Swapping side chains on a minibinder for a YqgF/RNase H-like domain

A methionine in a long, proline-rich loop marked one end of the binding site on the target, a YqgF/RNase H-like domain-containing protein from an unclassified Quinella. The starting binder had 79 residues and lay against it with two helices. All structures and binding effects described here were predicted, and none were measured.

Target sequence: MFMGIDPGRDKCGVAVLTAAGDIKFQRVVATDDLADVLKNLAATFDVEAVILGDGTTHKAASEKISAAGLTFKLVDEKHTTEEARRLYWQKNPPRGWRRLLPTSMQVPPEPVDALVAEILVRRHLQTPQ

Starting binder: SKKKLKIILKKTKKIQDELWKIFAPIMNKIYDYYYNNILKKYGDSKKKYKQLQKIFLFFYIIFIIILLIKVIKVIKEVL

The two are predicted to dock like this:
Amino acid sequence: MFMGIDPGRDKCGVAVLTAAGDIKFQRVVATDDLADVLKNLAATFDVEAVILGDGTTHKAASEKISAAGLTFKLVDEKHTTEEARRLYWQKNPPRGWRRLLPTSMQVPPEPVDALVAEILVRRHLQTPQ
Amino acid sequence: SKKKLKIILKKTKKIQDELWKIFAPIMNKIYDYYYNNILKKYGDSKKKYKQLQKIFLFFYIIFIIILLIKVIKVIKEVL
């Protein structure tokens, strides 16, 4: 299984996917809780690799990943927010007044950090040779 | 006439598509900035999401105003 992390100052997106692309875990977690979450996920799933986004807080996250006994690969987060917005609306089609506006002109009402984490894993699964 | 209406509708669609090409990248940059500098902090609130949605709505209103101005010009040209 593969784990994706979108690191943040106060919160992180975390996703665990199978090589086939099935989601086994997907949550936004507090950064202060990340070390405990990683320890639990490493004990629960056979995590082969962690795909870590290269955001400004990735160094602190990498230390927590290594402390959990996991290896990681740093990847470019370029264009992940645009793709995360599209993925949000695909999974959560607009309802009510939101149907009156194009989704490109709308803000997802919920955090997309966990969707960014999913996108990082999916990009890795499409390119690993 | 029906011919004039078809011309106005066709040009209006073209103008709308051109405006989307300008506005979409701007909205993506605004979201990306807000996401990375505001929303990534723990403790996201409904207030922060409402503020960002108001910014998006403001730009959508500008989009509509520009579209209306250009469509009025098309109508005057077709007479």

In the starting model, binder Trp20, Met27, Phe56 and Tyr60 surrounded that methionine, target Met105. The binder's first helix continued past target Thr81, Glu82 and Arg85 toward the acidic Asp6 and Asp113, while its second ran along target Val107. Each variant was compared with the parent, the best design up to that point.

With Y31D, the complex seemed far more loosely bound in the prediction. Tyr31, on the binder's first helix, had rested against target Thr81, Arg85 and Pro108. The variant had no reliable placement, so its contacts could not be read. Aspartate is short and costly to bury, and it probably could not replace the broad ring, even with an arginine nearby.

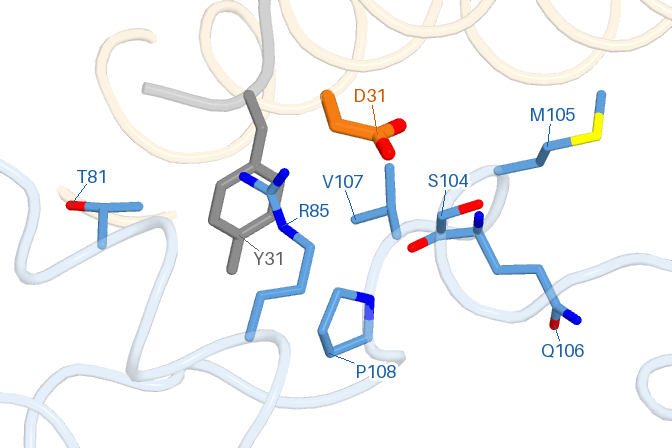
Y31D near target Thr81, Arg85 and Pro108, with the old side chain gray, the new one orange and target residues blue. Dashes in these pictures mark polar contacts in a single prediction; only those that persist from model to model count as bonds in the text.

Q53L, on the second helix, was predicted to be indistinguishable from the parent. Leucine lay against target Val107 just as glutamine had, and binder Tyr49 gained a hydrogen bond to the backbone of target Pro108. Extra hydrophobicity apparently added little here, and Gln53 stayed.

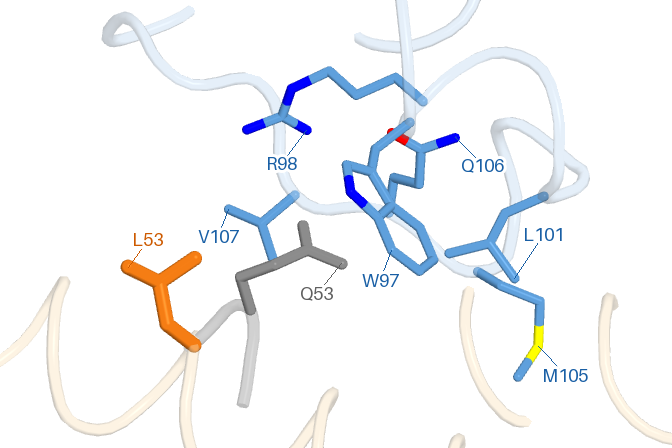
Q53L beside target Met105, Gln106 and Val107.

In the variant combining Y35Q, K40V, Y49Q and Y60W, modelled binding was far weaker than in the parent. Binder Tyr35 had hydrogen-bonded to target Asp6 and Asp113, and Lys40 had formed salt bridges with target Asp6 and Glu77. Tyr49 had only grazed the target, while Tyr60 had touched its Leu101 and Met105. No dependable pose emerged. Losing the bonds to the acidic patch was a plausible cause, though no swap could be singled out.

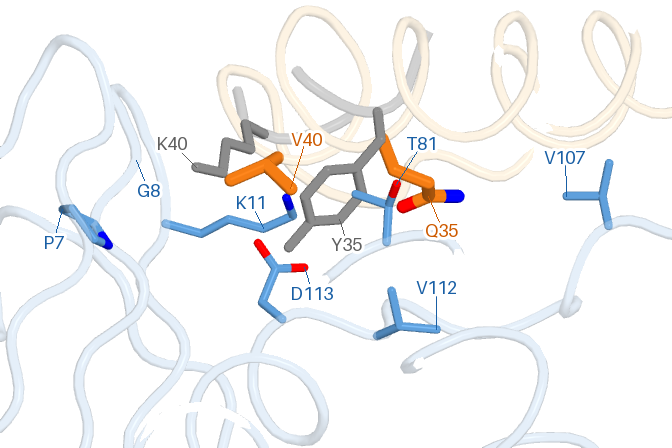
K40V and Y35Q laid onto the earlier design's pose, near target Lys11, Thr81 and Asp113.

If tested, W20N with D32E was expected to come out far ahead of the parent. On the first helix, Trp20 had covered target Pro102 and Met105, whereas Asn20 kept the proline contact and hydrogen-bonded to target Ser104. Asp32 had bonded to target Thr81, while the longer Glu32 reached the backbone of target His79 and leaned on both residues. Binder Asp44 and Ser45 also gained backbone bonds to target Asp10. Better polar reach may have helped, but the swaps were not separated. Both passed into the new parent.

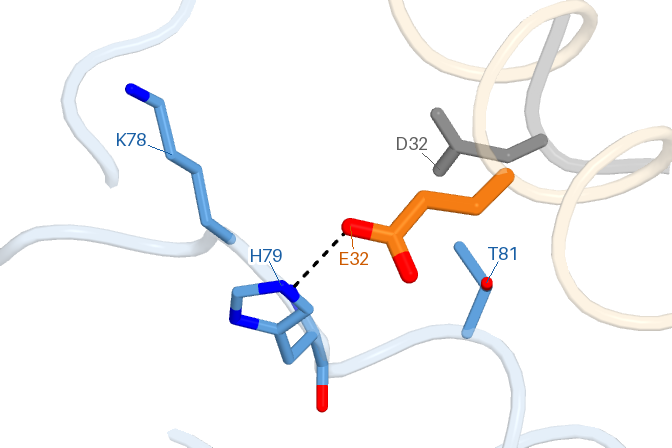
D32E beside target Lys78, His79 and Thr81.

Once E32A, L39Q, Y49M and L52A were introduced, the predicted interaction weakened sharply. Ala32 still touched target Thr81 but could not bond to His79, and Gln39 merely brushed target Lys11. In the parent, binder Tyr49 had bonded to the backbone of target Pro108 and Glu110, and Leu52 had met target Val107. Neither replacement held a steady contact. The cost was probably spread across both helices, and the parent was retained.

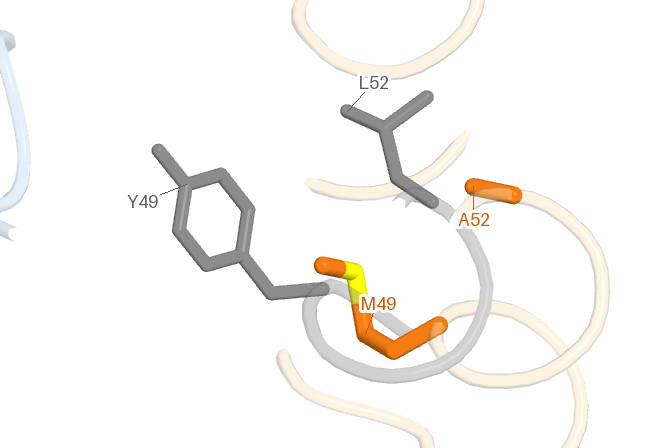
Y49M and L52A, with the old binder laid onto the new pose and no target residue close enough to draw.

According to the model, Y60E likely enhanced binding. In the parent, this second-helix tyrosine touched only target Leu101, whereas glutamate lay against both Leu101 and Met105. Binder Ile64 also reached target Leu101, and Glu32 gained a hydrogen bond to target Thr81. With no salt bridge appearing, a slimmer, flexible side chain seemed a better explanation than charge. Glu60 was carried forward.

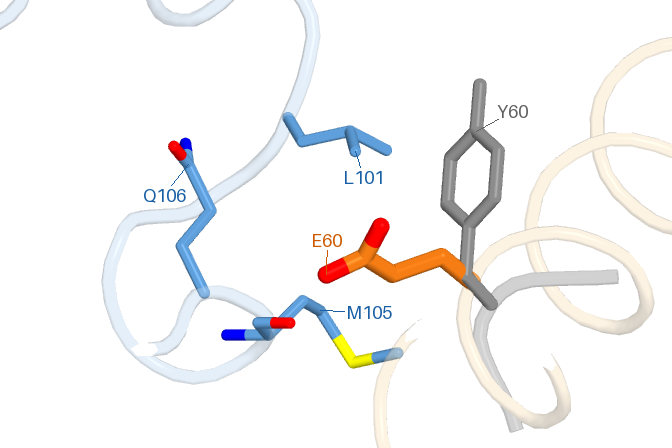
Y60E beside target Leu101, Met105 and Gln106.

With M27Y, N28H, Y35D and E60F together, the computed complex seemed much looser, and it could not be placed with confidence. Binder Met27 and Glu60 had both touched target Met105, and Asn28 had hydrogen-bonded to target Glu82 and Arg85. Tyr35 had sat against target Asp6 and Asp113, where an aspartate would risk repulsion. Crowding of the target methionine by new rings was another possibility, and the variant could not distinguish these causes.

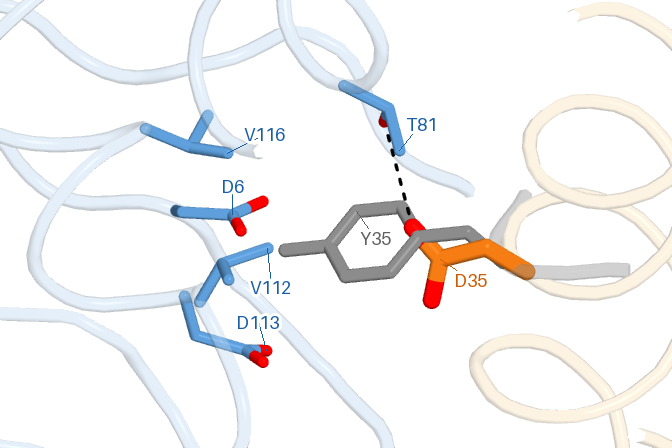
Y35D near target Asp6, Thr81, Asp113 and Val116.

The set Q16E, E32L, Y35T and Y49W was probably looser than the parent, by the model's estimate. Glu16 lost the glutamine's bond to the backbone of target Leu100. Leu32 touched target Thr81 and Glu82 but gave up the glutamate's hydrogen bonds, and Thr35 no longer reached target Asp6. Trp49 still spread across the target loop from Val107 to Pro111. That packing apparently did not offset the lost polar contacts, and the set was dropped.

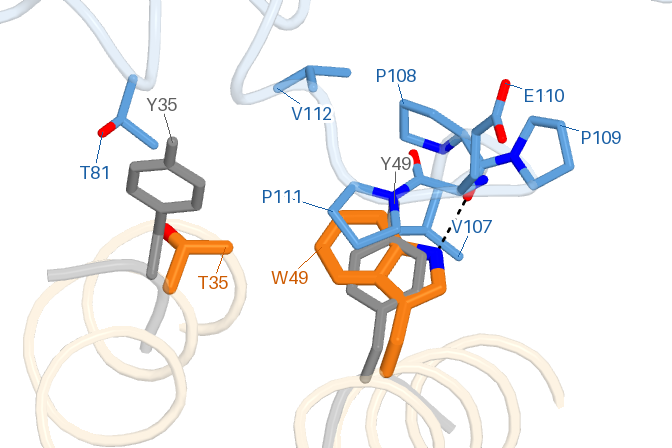
Y49W and Y35T near target Thr81, Val107, Pro108 and Pro111.

In the variant carrying Q16R, Y49R, L57Q and E60Q, predicted binding was stronger than in the parent. Gln60 kept the packing against target Leu101 and Met105 and added a hydrogen bond to the Met105 backbone, something an amide can donate and a carboxylate cannot. Arg16 retained the contact with target Pro102 but lost the Leu100 bond, and position 57 had no steady contact before or after. Arg49 gave up the tyrosine's backbone bonds, touched target Pro111 and sat near the like charge of target Lys11. These mixed changes did not clearly explain the gain. All four swaps entered the new parent.

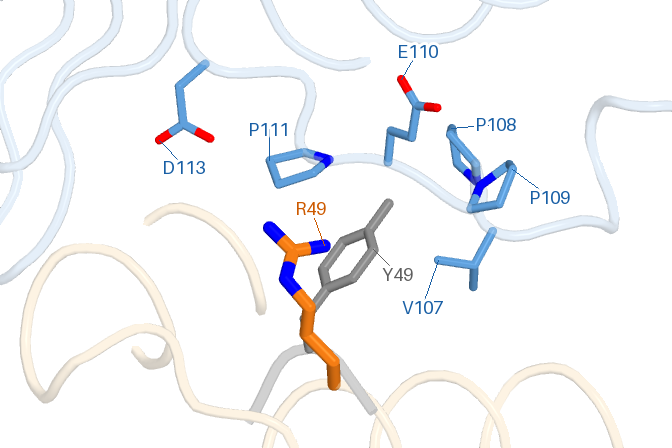
Y49R beside target Pro108, Glu110, Pro111 and Asp113.

E32S with K40Y, if tested, was expected to fall far behind the parent. Ser32 lost the glutamate's hold on target His79 and Thr81. Binder Lys40 had formed salt bridges with target Asp6 and Asp113 and bonded to the backbone of the adjoining loop, but Tyr40 only rested on target Gly55. Binder Tyr35 also lost its bond to target Asp6. A neutral ring seemed a poor substitute for the lysine, although the serine may have shared the blame.

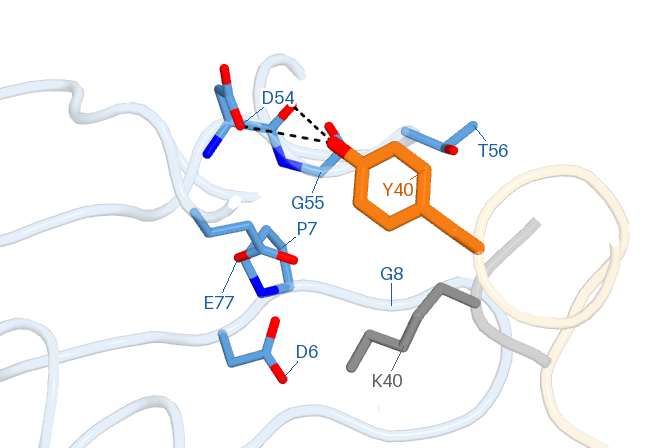
K40Y near target Asp6, Pro7, Gly8 and Gly55.

Once N20Y and F56S were in place, the modelled interaction weakened greatly. Tyr20 stayed on target Pro102 but lacked the asparagine's bond to Ser104. Binder Phe56, on the second helix, had spanned target Arg85, Met105, Gln106 and Val107. Serine kept the Val107 contact and bonded to the Met105 backbone, but likely left much of the ring's space empty. Either swap could have contributed, and neither was kept.

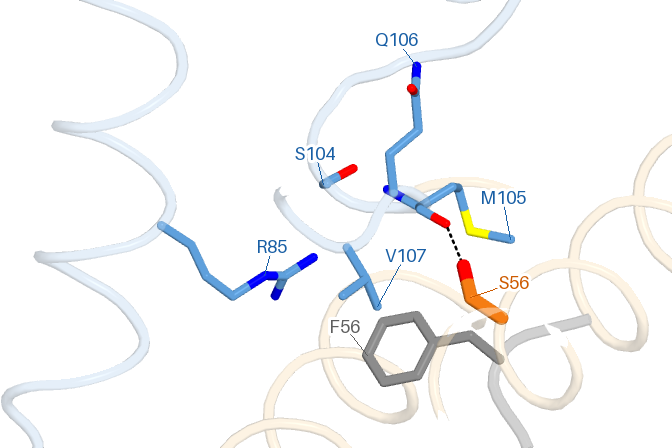
F56S near target Arg85, Met105, Gln106 and Val107.

The model suggested that Y42I had essentially no effect on binding. Tyr42, at the end of the first helix, had only skimmed target Arg9. Isoleucine bonded to that residue through its backbone, while contacts elsewhere were both gained and lost. The side chain appeared to matter little, and the parent stood.

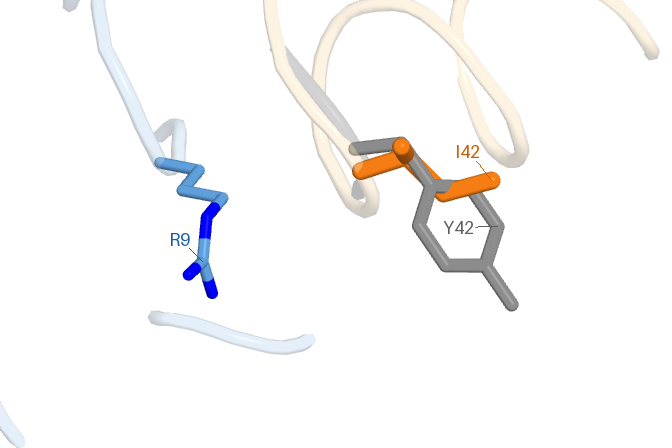
Y42I beside target Arg9.

With K40Y and F56V, the predicted complex seemed far less tightly bound. Tyr40 gave up the lysine's salt bridges and hydrogen bonds and scarcely reached target Thr56. Binder Val56 retained only target Val107 from the phenylalanine's broad footprint. This echoed the earlier variants at both positions, though neither had been changed alone.

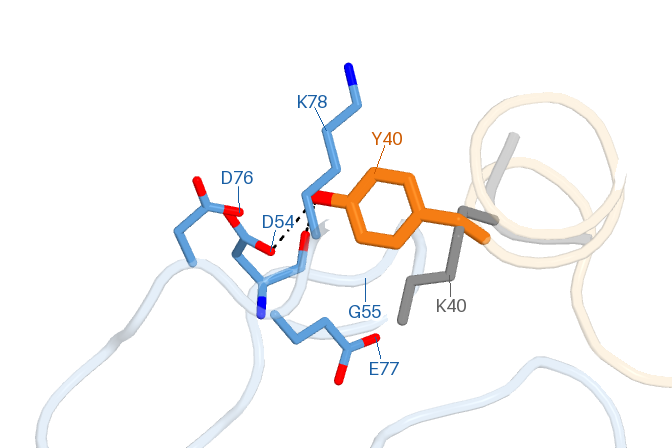
K40Y near target Asp54, Gly55 and Glu77, with the old binder laid onto the new pose.

Y35K with F63K was judged by the model to be probably far looser than the parent, and it yielded no trustworthy pose. Binder Tyr35 had combined bonds to target Asp6 and Asp113 with packing on Thr81 and Val116. Phe63, on the second helix, had covered target Leu101, Pro102 and Met105. Lysine might suit the aspartates, but it offered no ring at either position and brought a charge to Phe63's nonpolar patch.

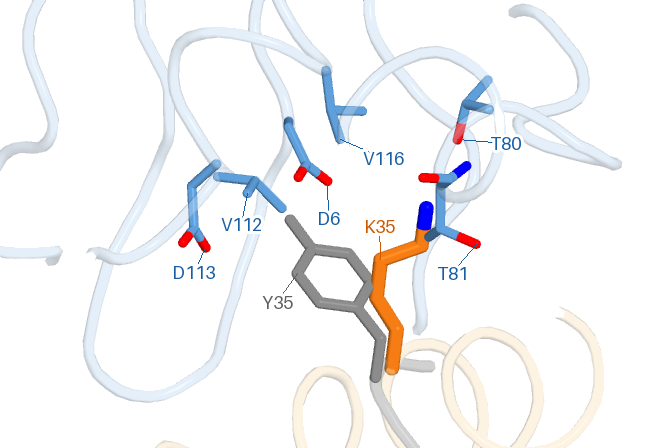
Y35K laid onto the earlier design's pose, near target Asp6, Thr81, Asp113 and Val116.

In the D44A and L52K variant, computed binding was much weaker than in the parent. Asp44, in the loop between the binder's helices, had formed a salt bridge with target Lys11 and a backbone bond to Asp10. Alanine kept neither, and Lys52 lost the leucine's contact with target Val107. Removing the aspartate's like charge from beside target Asp113 apparently did not compensate, and the pair was discarded.

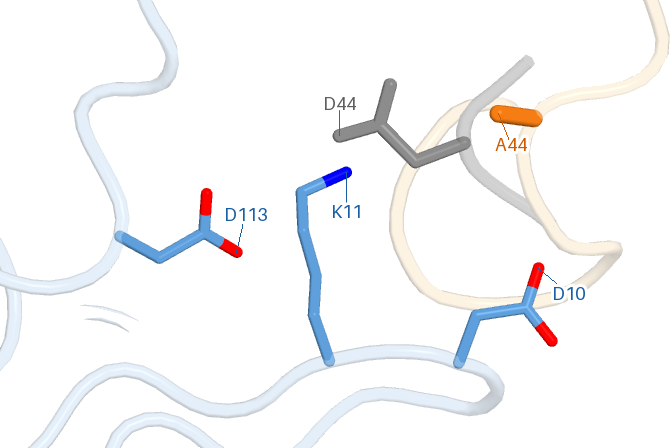
D44A near target Asp10, Lys11 and Asp113.

G43S was expected to come out level with the parent if tested. In the binder's connecting loop, glycine had lightly touched target Arg9 and Asp10, and serine only grazed Asp10. There seemed to be room for a small side chain but little for it to do, so Gly43 remained.

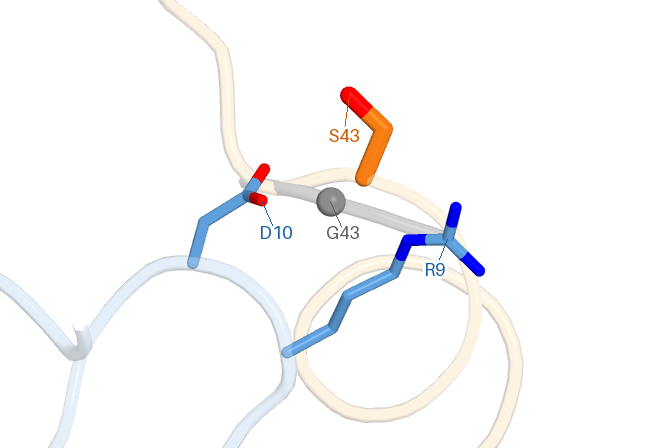
G43S beside target Arg9 and Asp10.

The best design overall carried Q16R, W20N, D32E, Y49R, L57Q and Y60Q. It was predicted to bind far better than the starting binder, with a confidently modelled interface.

Final binder: SKKKLKIILKKTKKIRDELNKIFAPIMNKIYEYYYNNILKKYGDSKKKRKQLQKIFQFFQIIFIIILLIKVIKVIKEVL

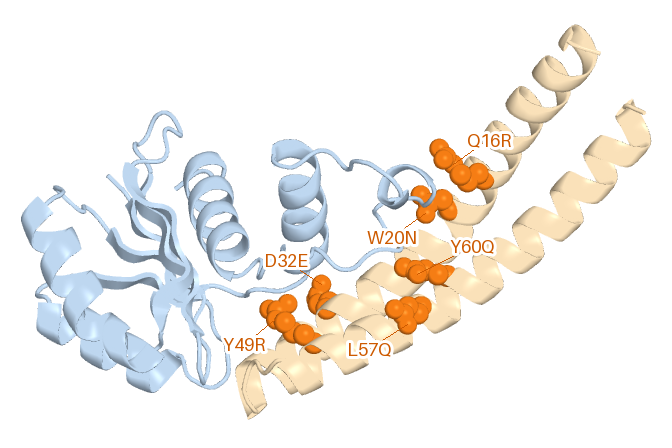
The whole final complex, with the target pale blue, the binder pale orange and side chains that differ from the start as orange spheres.

Taken together, the predictions favored a binder that joined nonpolar packing on the target's long loop to polar anchors at its acidic patch. Along the loop, they favored rings at binder positions 56 and 63, methionine at 27 and leucine at 52, covering target Leu101, Pro102, Met105 and Val107. Beside these, they preferred slim polar side chains, with glutamine or glutamate at 60 and asparagine at 20. In the middle, the favored arrangement had binder Tyr31 against target Thr81 and Arg85, Asn28 bonding to target Glu82 and Arg85, and Glu32 reaching the target's His79 backbone. At the far end, binder Tyr35 and Lys40 engaged target Asp6 and Asp113, while binder Asp44 paired with target Lys11.

The predictions argued against aspartate at binder position 31, shrinking the side chains at 32, 35 or 56, and removing the charges at 40 or 44. Binder positions 42, 43 and 53 tolerated the swaps tried without a predicted gain. Only the results at those three positions and at 31 and 60 came from single swaps, so the other preferences remained inferences from grouped changes and modelled contacts.